# Substitutions in a nanobody against a Pseudomonas lipoprotein

Target, a Pseudomonas lipoprotein or possibly one domain of it: MTESKHWTATQTDTLLRVEATVTVANPGVTPLLVPSRIQDKSSNLNLDLVLEQEDGIHLAVMTDKPVVFEKDFGYPVRLVVVLHDGKAIETLRVNAQH

Starting nanobody (VHH): QVQLVESGGGLVQAGGSLRLSCAASGITVDDYVPAWYRQDPGKQRALVARIYNVSSTKYDDSVKGRFTISRDNAKNTVHLQMNSLKPEDTAVYYCNAWDVYDRQHYWGQGTQVTVSS

A model of the two together, with the target as the first chain:
Amino acid sequence: MTESKHWTATQTDTLLRVEATVTVANPGVTPLLVPSRIQDKSSNLNLDLVLEQEDGIHLAVMTDKPVVFEKDFGYPVRLVVVLHDGKAIETLRVNAQH
Amino acid sequence: QVQLVESGGGLVQAGGSLRLSCAASGITVDDYVPAWYRQDPGKQRALVARIYNVSSTKYDDSVKGRFTISRDNAKNTVHLQMNSLKPEDTAVYYCNAWDVYDRQHYWGQGTQVTVSS
């Protein structure tokens, strides 16, 4: 089970930055946020939270890891929906800054 | 289809430098996490460096401070700057792309790096 906390979404000029802390099953897991292949209406951005497991032997120790998504958009992004395994886990209002 | 083509390997004296390059095609820059791996004879490939974004990288402890992974998104290329090379850096180096959507690793053909004493 993947837990996450401290979600923020901020767009400064064109640059959208989404950040969080994700609790992963072992230190060899790296969380990533990537654009979902399926996007809904304009002004919303769907991101997938995906987990990459490093090869090798890892202690089964729950570990908190930072995750960051950054991308320039030529339009204001209003909401970010974060999906994990096809289910929405967070919906974030984007804080616009100039 | 995804293709990764490495270049820049060769023979170099200890203390020297090499810059490895990997040209990616059939995959867009947003779709993968690039990495460099090495393979010693009789062993499995081992991670040398991976770049998640410009401020989030991972290096094997033996290369920290000497090697730098980078990418050029405009050219869809990935680089490994290898400085202060040691004989123990001798290996075949592979470009790797982890496609974040299909969660598969794609591999280049490898380039030999040989560091003489």

In the starting model, the nanobody covered a hydrophobic strand surface flanked by charged residues. In CDR3, W98 lay against target L32, V50 and E52, and V100 against V34. Y101 contacted target V34, P35 and R37 and hydrogen-bonded to the P35 backbone. In CDR2, Y52 touched target T30 and L32 and hydrogen-bonded to T30 and E52. Binder D30, D31, R50 and K58 formed salt bridges with target K71, R37, E52 and E54, respectively.

All structures were predicted, and the binding outcomes were computed from them rather than measured. Each step modified the baseline, the best design up to that point. Numbering is sequential along each chain.

## Step 1: Y101F

Y101F greatly impaired predicted binding, and no reliable pose emerged. Phenylalanine keeps the ring but lacks the hydroxyl, suggesting that this group anchored CDR3, probably through the hydrogen bond to the target's P35 backbone.

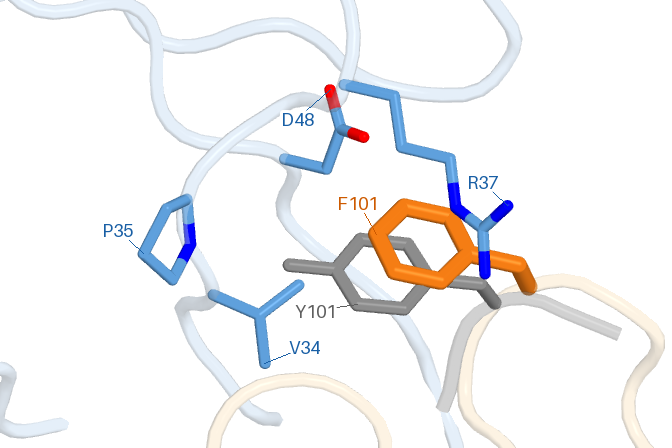
Y101F is shown with the old side chain in gray, the new in orange, and target V34, P35, R37 and D48 in blue. Throughout, dashed lines are the polar contacts of just the one model drawn; some don't hold up in repeat predictions, and the text doesn't count them.

## Step 2: R50K and Y101M

R50K with Y101M came out behind in the prediction. The complex could not be placed with confidence. Lysine preserved the charge facing target E52, whereas methionine offered neither ring nor hydroxyl, making it the likelier cause.

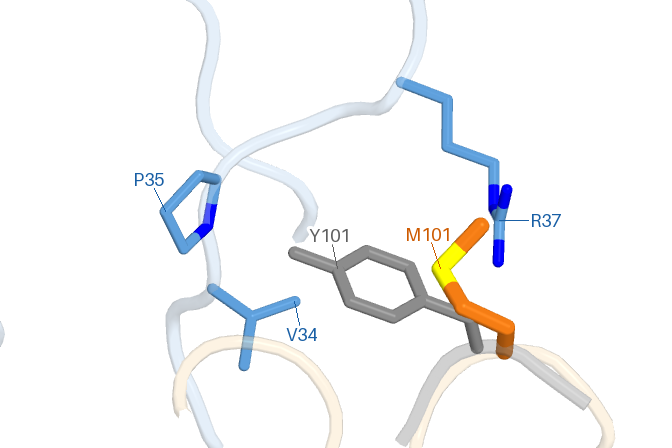
Y101M is shown with target V34, P35 and R37.

## Step 3: R50K and R103K

With R50K and R103K, predicted binding was stronger, and this design became the baseline. K50 kept the salt bridge to target E52. R103 had only grazed target V50 and D85, while K103 settled against V50. The slimmer lysine may have fitted better, though neither substitution was tested alone.

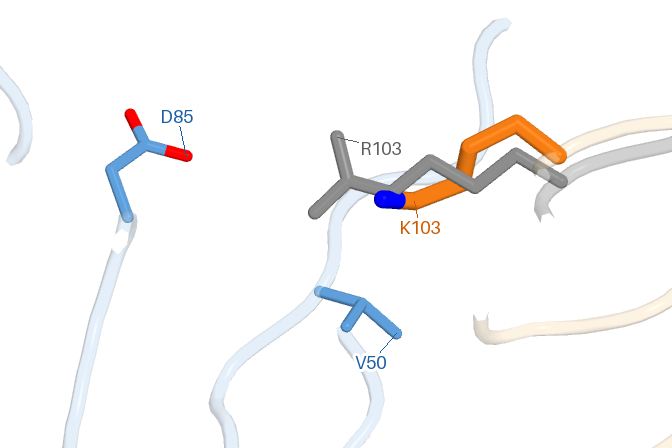
R103K is shown with target V50 and D85.

## Step 4: N53P, V54N and W98R

N53P, V54N and W98R together fell far behind in the prediction. The pose shifted: binder position 53 exchanged a hydrogen bond to the target's V68 backbone for contact with L32 and V34, and position 54 moved from target E70 to L32. R98 paired with target E52 but left L32. The binder also lost the K50 salt bridge and the hydrophobic contacts of V100 and K103, which new contacts apparently did not offset.

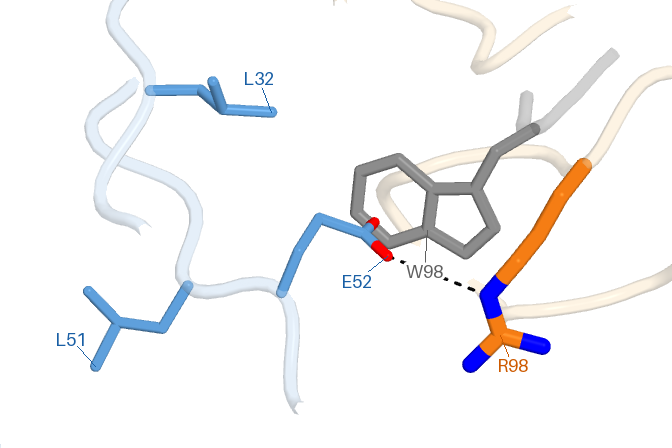
W98R is shown with target L32, L51 and E52.

## Step 5: V29L

Predicted binding was much weaker with V29L, which yielded no dependable pose. Binder V29 had no consistent target contact, so the contacts did not explain this. The larger leucine may have disturbed CDR1.

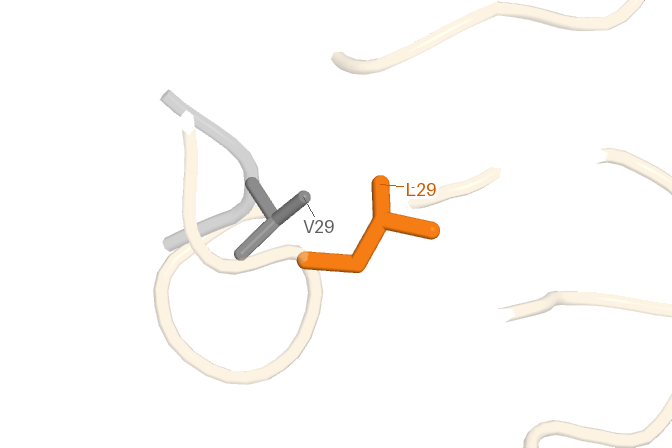
V29L is shown with no target residue near enough to draw.

## Step 6: W98R and Y101L

Combining W98R and Y101L was predicted to impair binding severely, and the binder's placement became uncertain. Both aromatic rings, which had covered target L32 and V34, were gone at once, probably leaving too little to hold CDR3.

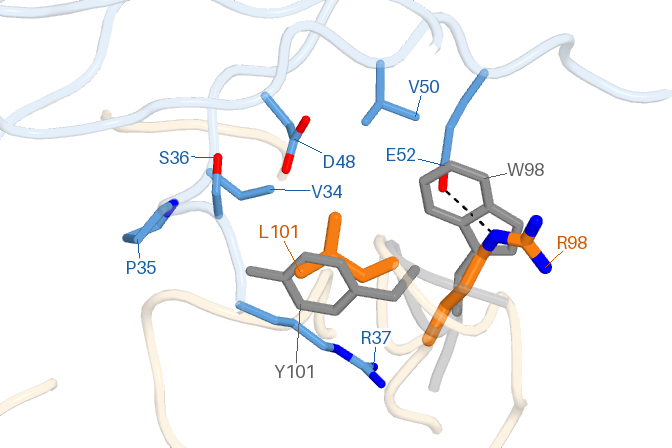
Y101L and W98R are shown with target V34, P35, R37, V50 and E52.

## Step 7: S55R and W98R

S55R plus W98R gave weaker predicted binding. S55 had brushed target E70, and R55 formed a salt bridge with it but approached the like-charged target R17. R98 again paired with target E52, while the K50–E52 bridge and K103–V50 contact disappeared. New salt bridges, including one from binder D99 to target R37, did not appear to compensate.

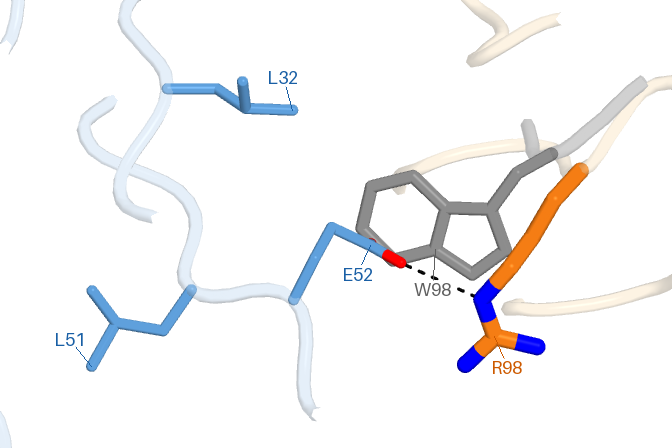
W98R is shown with target L32, L51 and E52.

## Step 8: D31V

D31V left predicted binding essentially unchanged, so the baseline stood. Valine only skimmed target R37, and both the D31–R37 and D30–K71 salt bridges were lost. These CDR1 charge pairs seemed dispensable, as is common for bridges exposed to water.

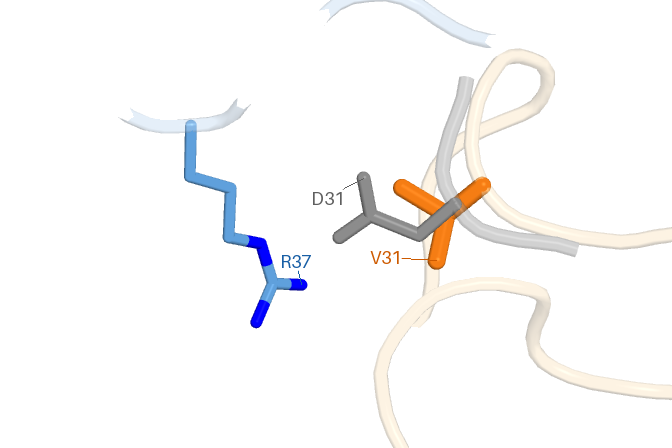
D31V is shown with target R37.

## Step 9: Y52H and K58R

Y52H with K58R came out level in the prediction and was not adopted. The smaller histidine kept contact with target T30 but not L32, and R58 preserved the salt bridge to target E54. Position 52 apparently did not require tyrosine.

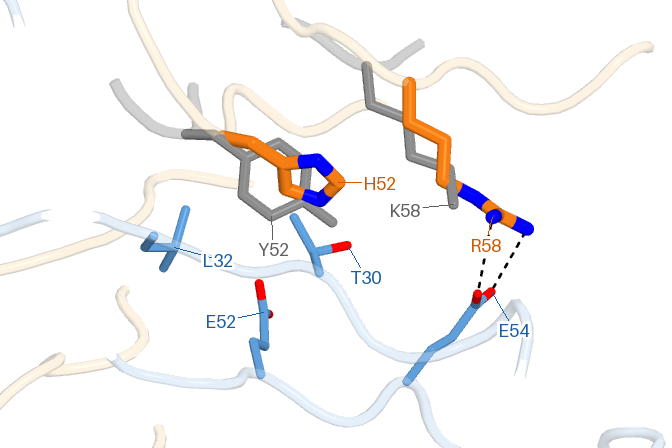
Y52H and K58R are shown with target T30, L32, E52 and E54.

## Step 10: W98R

On its own, W98R impaired predicted binding. Arginine gained a salt bridge to target E52 but gave up L32, and binder K103 lost target V50. The broad tryptophan ring probably suited this partly hydrophobic surface better than another charge did.

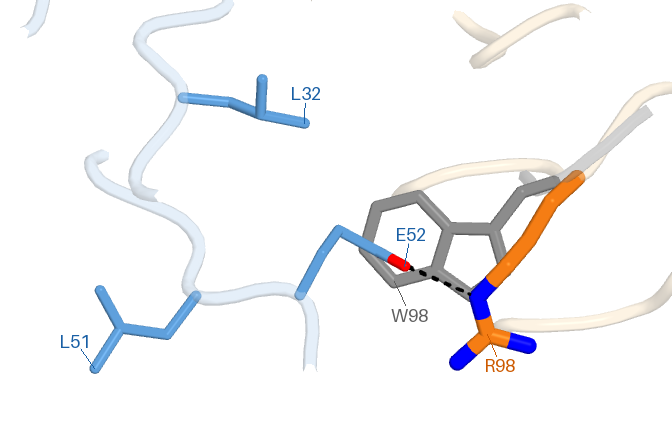
W98R is shown with target L32, L51 and E52.

## Step 11: N53R

N53R came out far ahead in the prediction and entered the baseline. Asparagine had hydrogen-bonded to the target's V68 backbone, whereas arginine made only slight contact with target E70. Attraction to that acidic residue may have helped, but the contacts did not account for so large a gain.

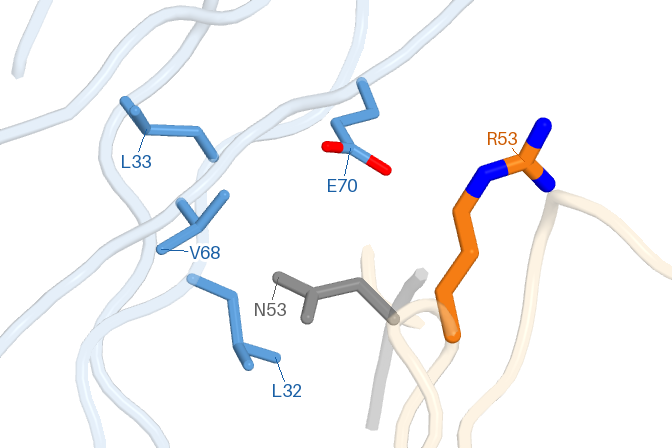
N53R is shown with target L32, L33, V68 and E70.

## Step 12: K50R, R53N and W98R

Predicted binding weakened when two reversions, K50R and R53N, were combined with W98R. In a shifted pose, R50 paired with target E54 instead of E52, and N53 grazed L32 instead of E70. R98 bridged to target E52 but lost L32 and V50. The outcome agreed with the separate tests at positions 53 and 98.

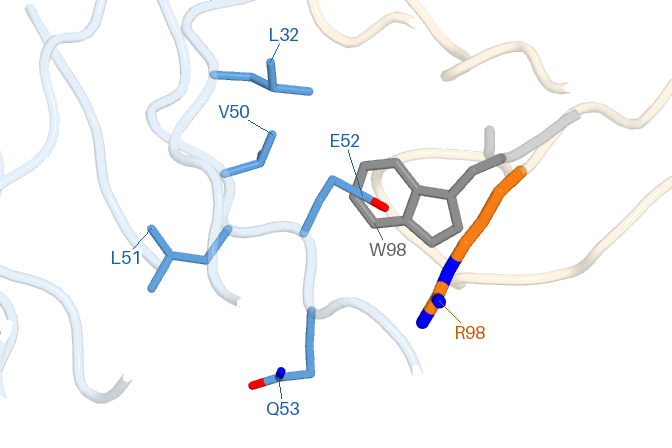
W98R is shown with target L32, V50, L51, E52 and Q53.

## Step 13: D30L, Y52L and V54A

D30L, Y52L and V54A jointly improved predicted binding and were carried forward. Binder position 30 had no stable contact before or after, and A54 gave up faint contacts with target V68 and E70. L52 kept target T30 but lost L32 and the E52 hydrogen bond.

The pose shifted and engaged the framework: binder Y37 rested against target D55 and hydrogen-bonded to its backbone, and Q44 met target I57. Smaller CDR2 side chains may have allowed this movement, but no single substitution could be credited.

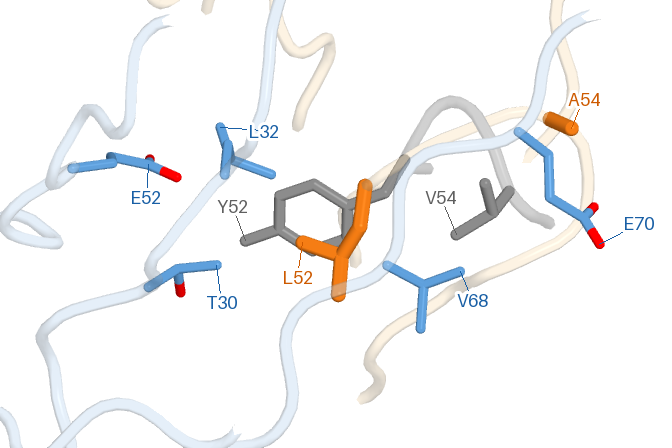
Y52L and V54A are shown with target T30, L32, E52, V68 and E70.

## Step 14: L52M and R53L

The pair L52M and R53L sharply weakened predicted binding, leaving the pose unresolved. L52 had lain against target T30, and R53 had lightly touched V68. Given step 11, losing the arginine was a plausible cause, though methionine could have contributed.

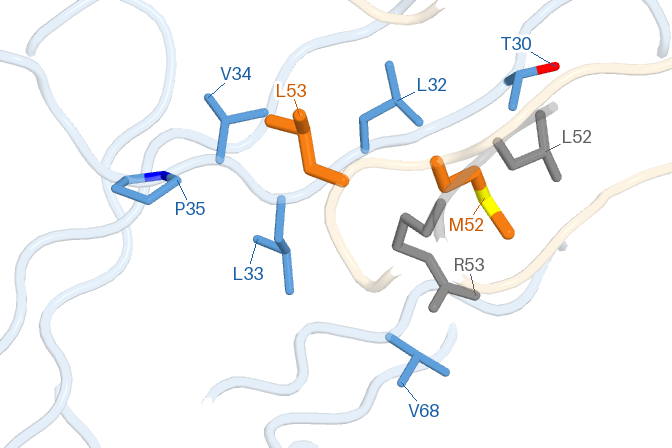
R53L and L52M are shown with target T30, L32, V34 and V68.

## Step 15: L52M, R53M and Y101E

L52M, R53M and Y101E put the design far behind in the prediction. M52 added target L32 to its T30 contact, and M53 moved from V68 to V34. E101 formed a salt bridge with target R37 but lost V34 and the P35 hydrogen bond. Binder V100, K103 and H105 also lost contacts, suggesting that CDR3 had loosened.

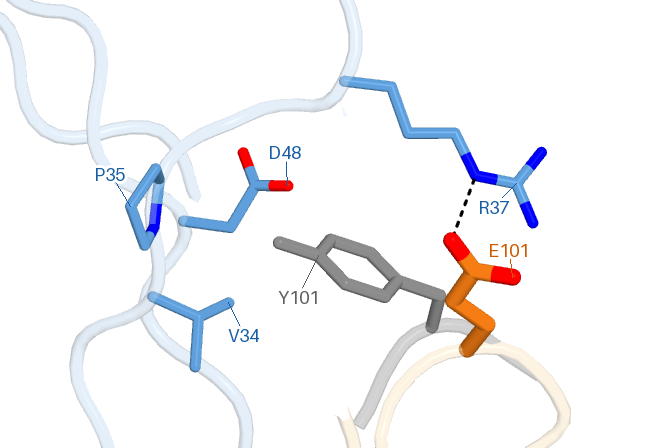
Y101E is shown with target V34, P35, R37 and D48.

## Step 16: L52K

L52K was predicted to impair binding greatly, and no credible pose was found. Tyrosine, histidine and leucine had all been accommodated beside target T30, so a full positive charge was probably unsuitable there.

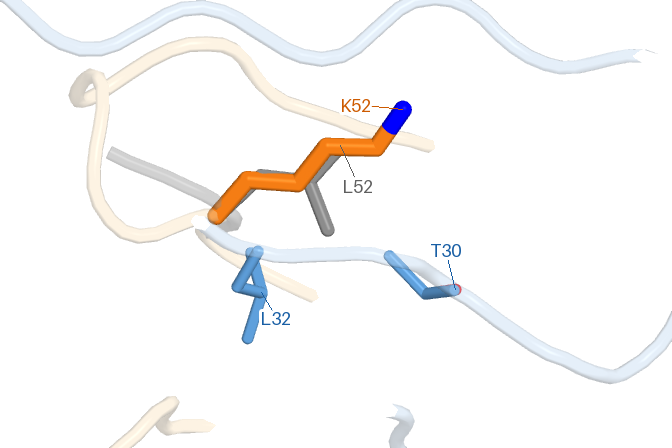
L52K is laid onto the earlier design's pose, with target T30 and L32.

## Step 17: K50H, W98R and H105K

With K50H, W98R and H105K, predicted binding was far weaker. The model gave no trustworthy arrangement. All three original residues had contacted target E52, with K50 also bridging to E54 and H105 hydrogen-bonding to the Q53 backbone. Changing them together probably dismantled the center of the interface.

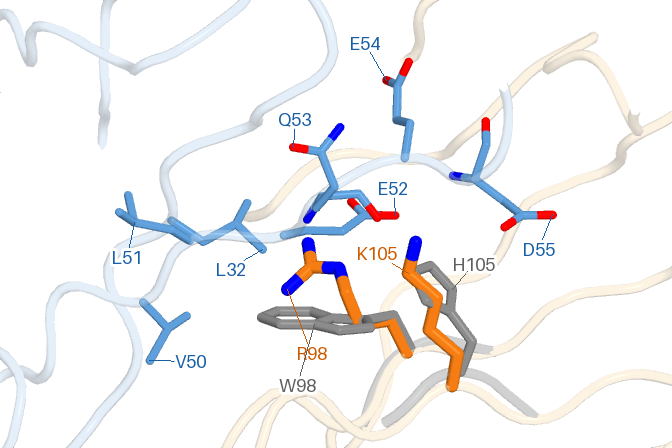
W98R and H105K are laid onto the earlier design's pose, with target L32, V50, E52, Q53 and E54.

## Final design

The best design came from step 13 and carried D30L, R50K, Y52L, N53R, V54A and R103K. Its interface was modelled with confidence, and its predicted binding was much stronger than that of the starting nanobody.

Final sequence: QVQLVESGGGLVQAGGSLRLSCAASGITVLDYVPAWYRQDPGKQRALVAKILRASSTKYDDSVKGRFTISRDNAKNTVHLQMNSLKPEDTAVYYCNAWDVYDKQHYWGQGTQVTVSS

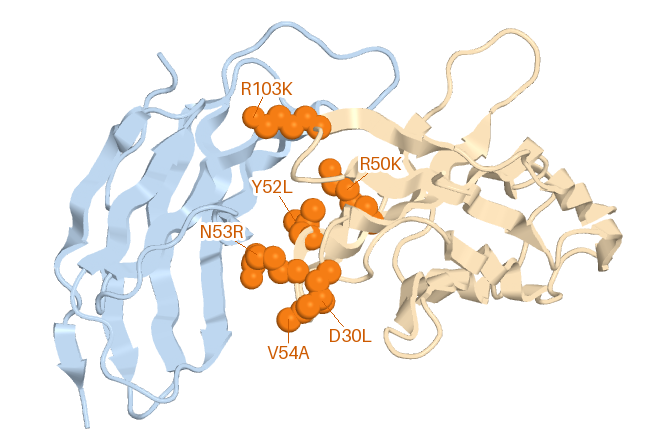
The final complex is shown with the target in pale blue, the binder in pale orange, and side chains that differ from the start as orange spheres.

## What the predictions favored

The predictions favored aromatic CDR3 residues over the target's hydrophobic strands: W98 across L32, V50, L51 and E52, and Y101, with its hydroxyl, beside V34, P35 and R37. Binder V100 also covered target V34, while K103 lay against V50 and paired with D85.

Positive side chains at binder positions 50 and 58 suited target E52 and E54. Arginine was favored at position 53, for reasons that remained unclear, and an uncharged residue at 52. Framework Y37, Q44, R45, L47 and W107 extended the interface over the target's E54–I57 loop, although none was varied.

The predictions argued against replacing Y101, enlarging V29 to leucine, placing lysine at 52, or trading the ring of W98 for a salt bridge.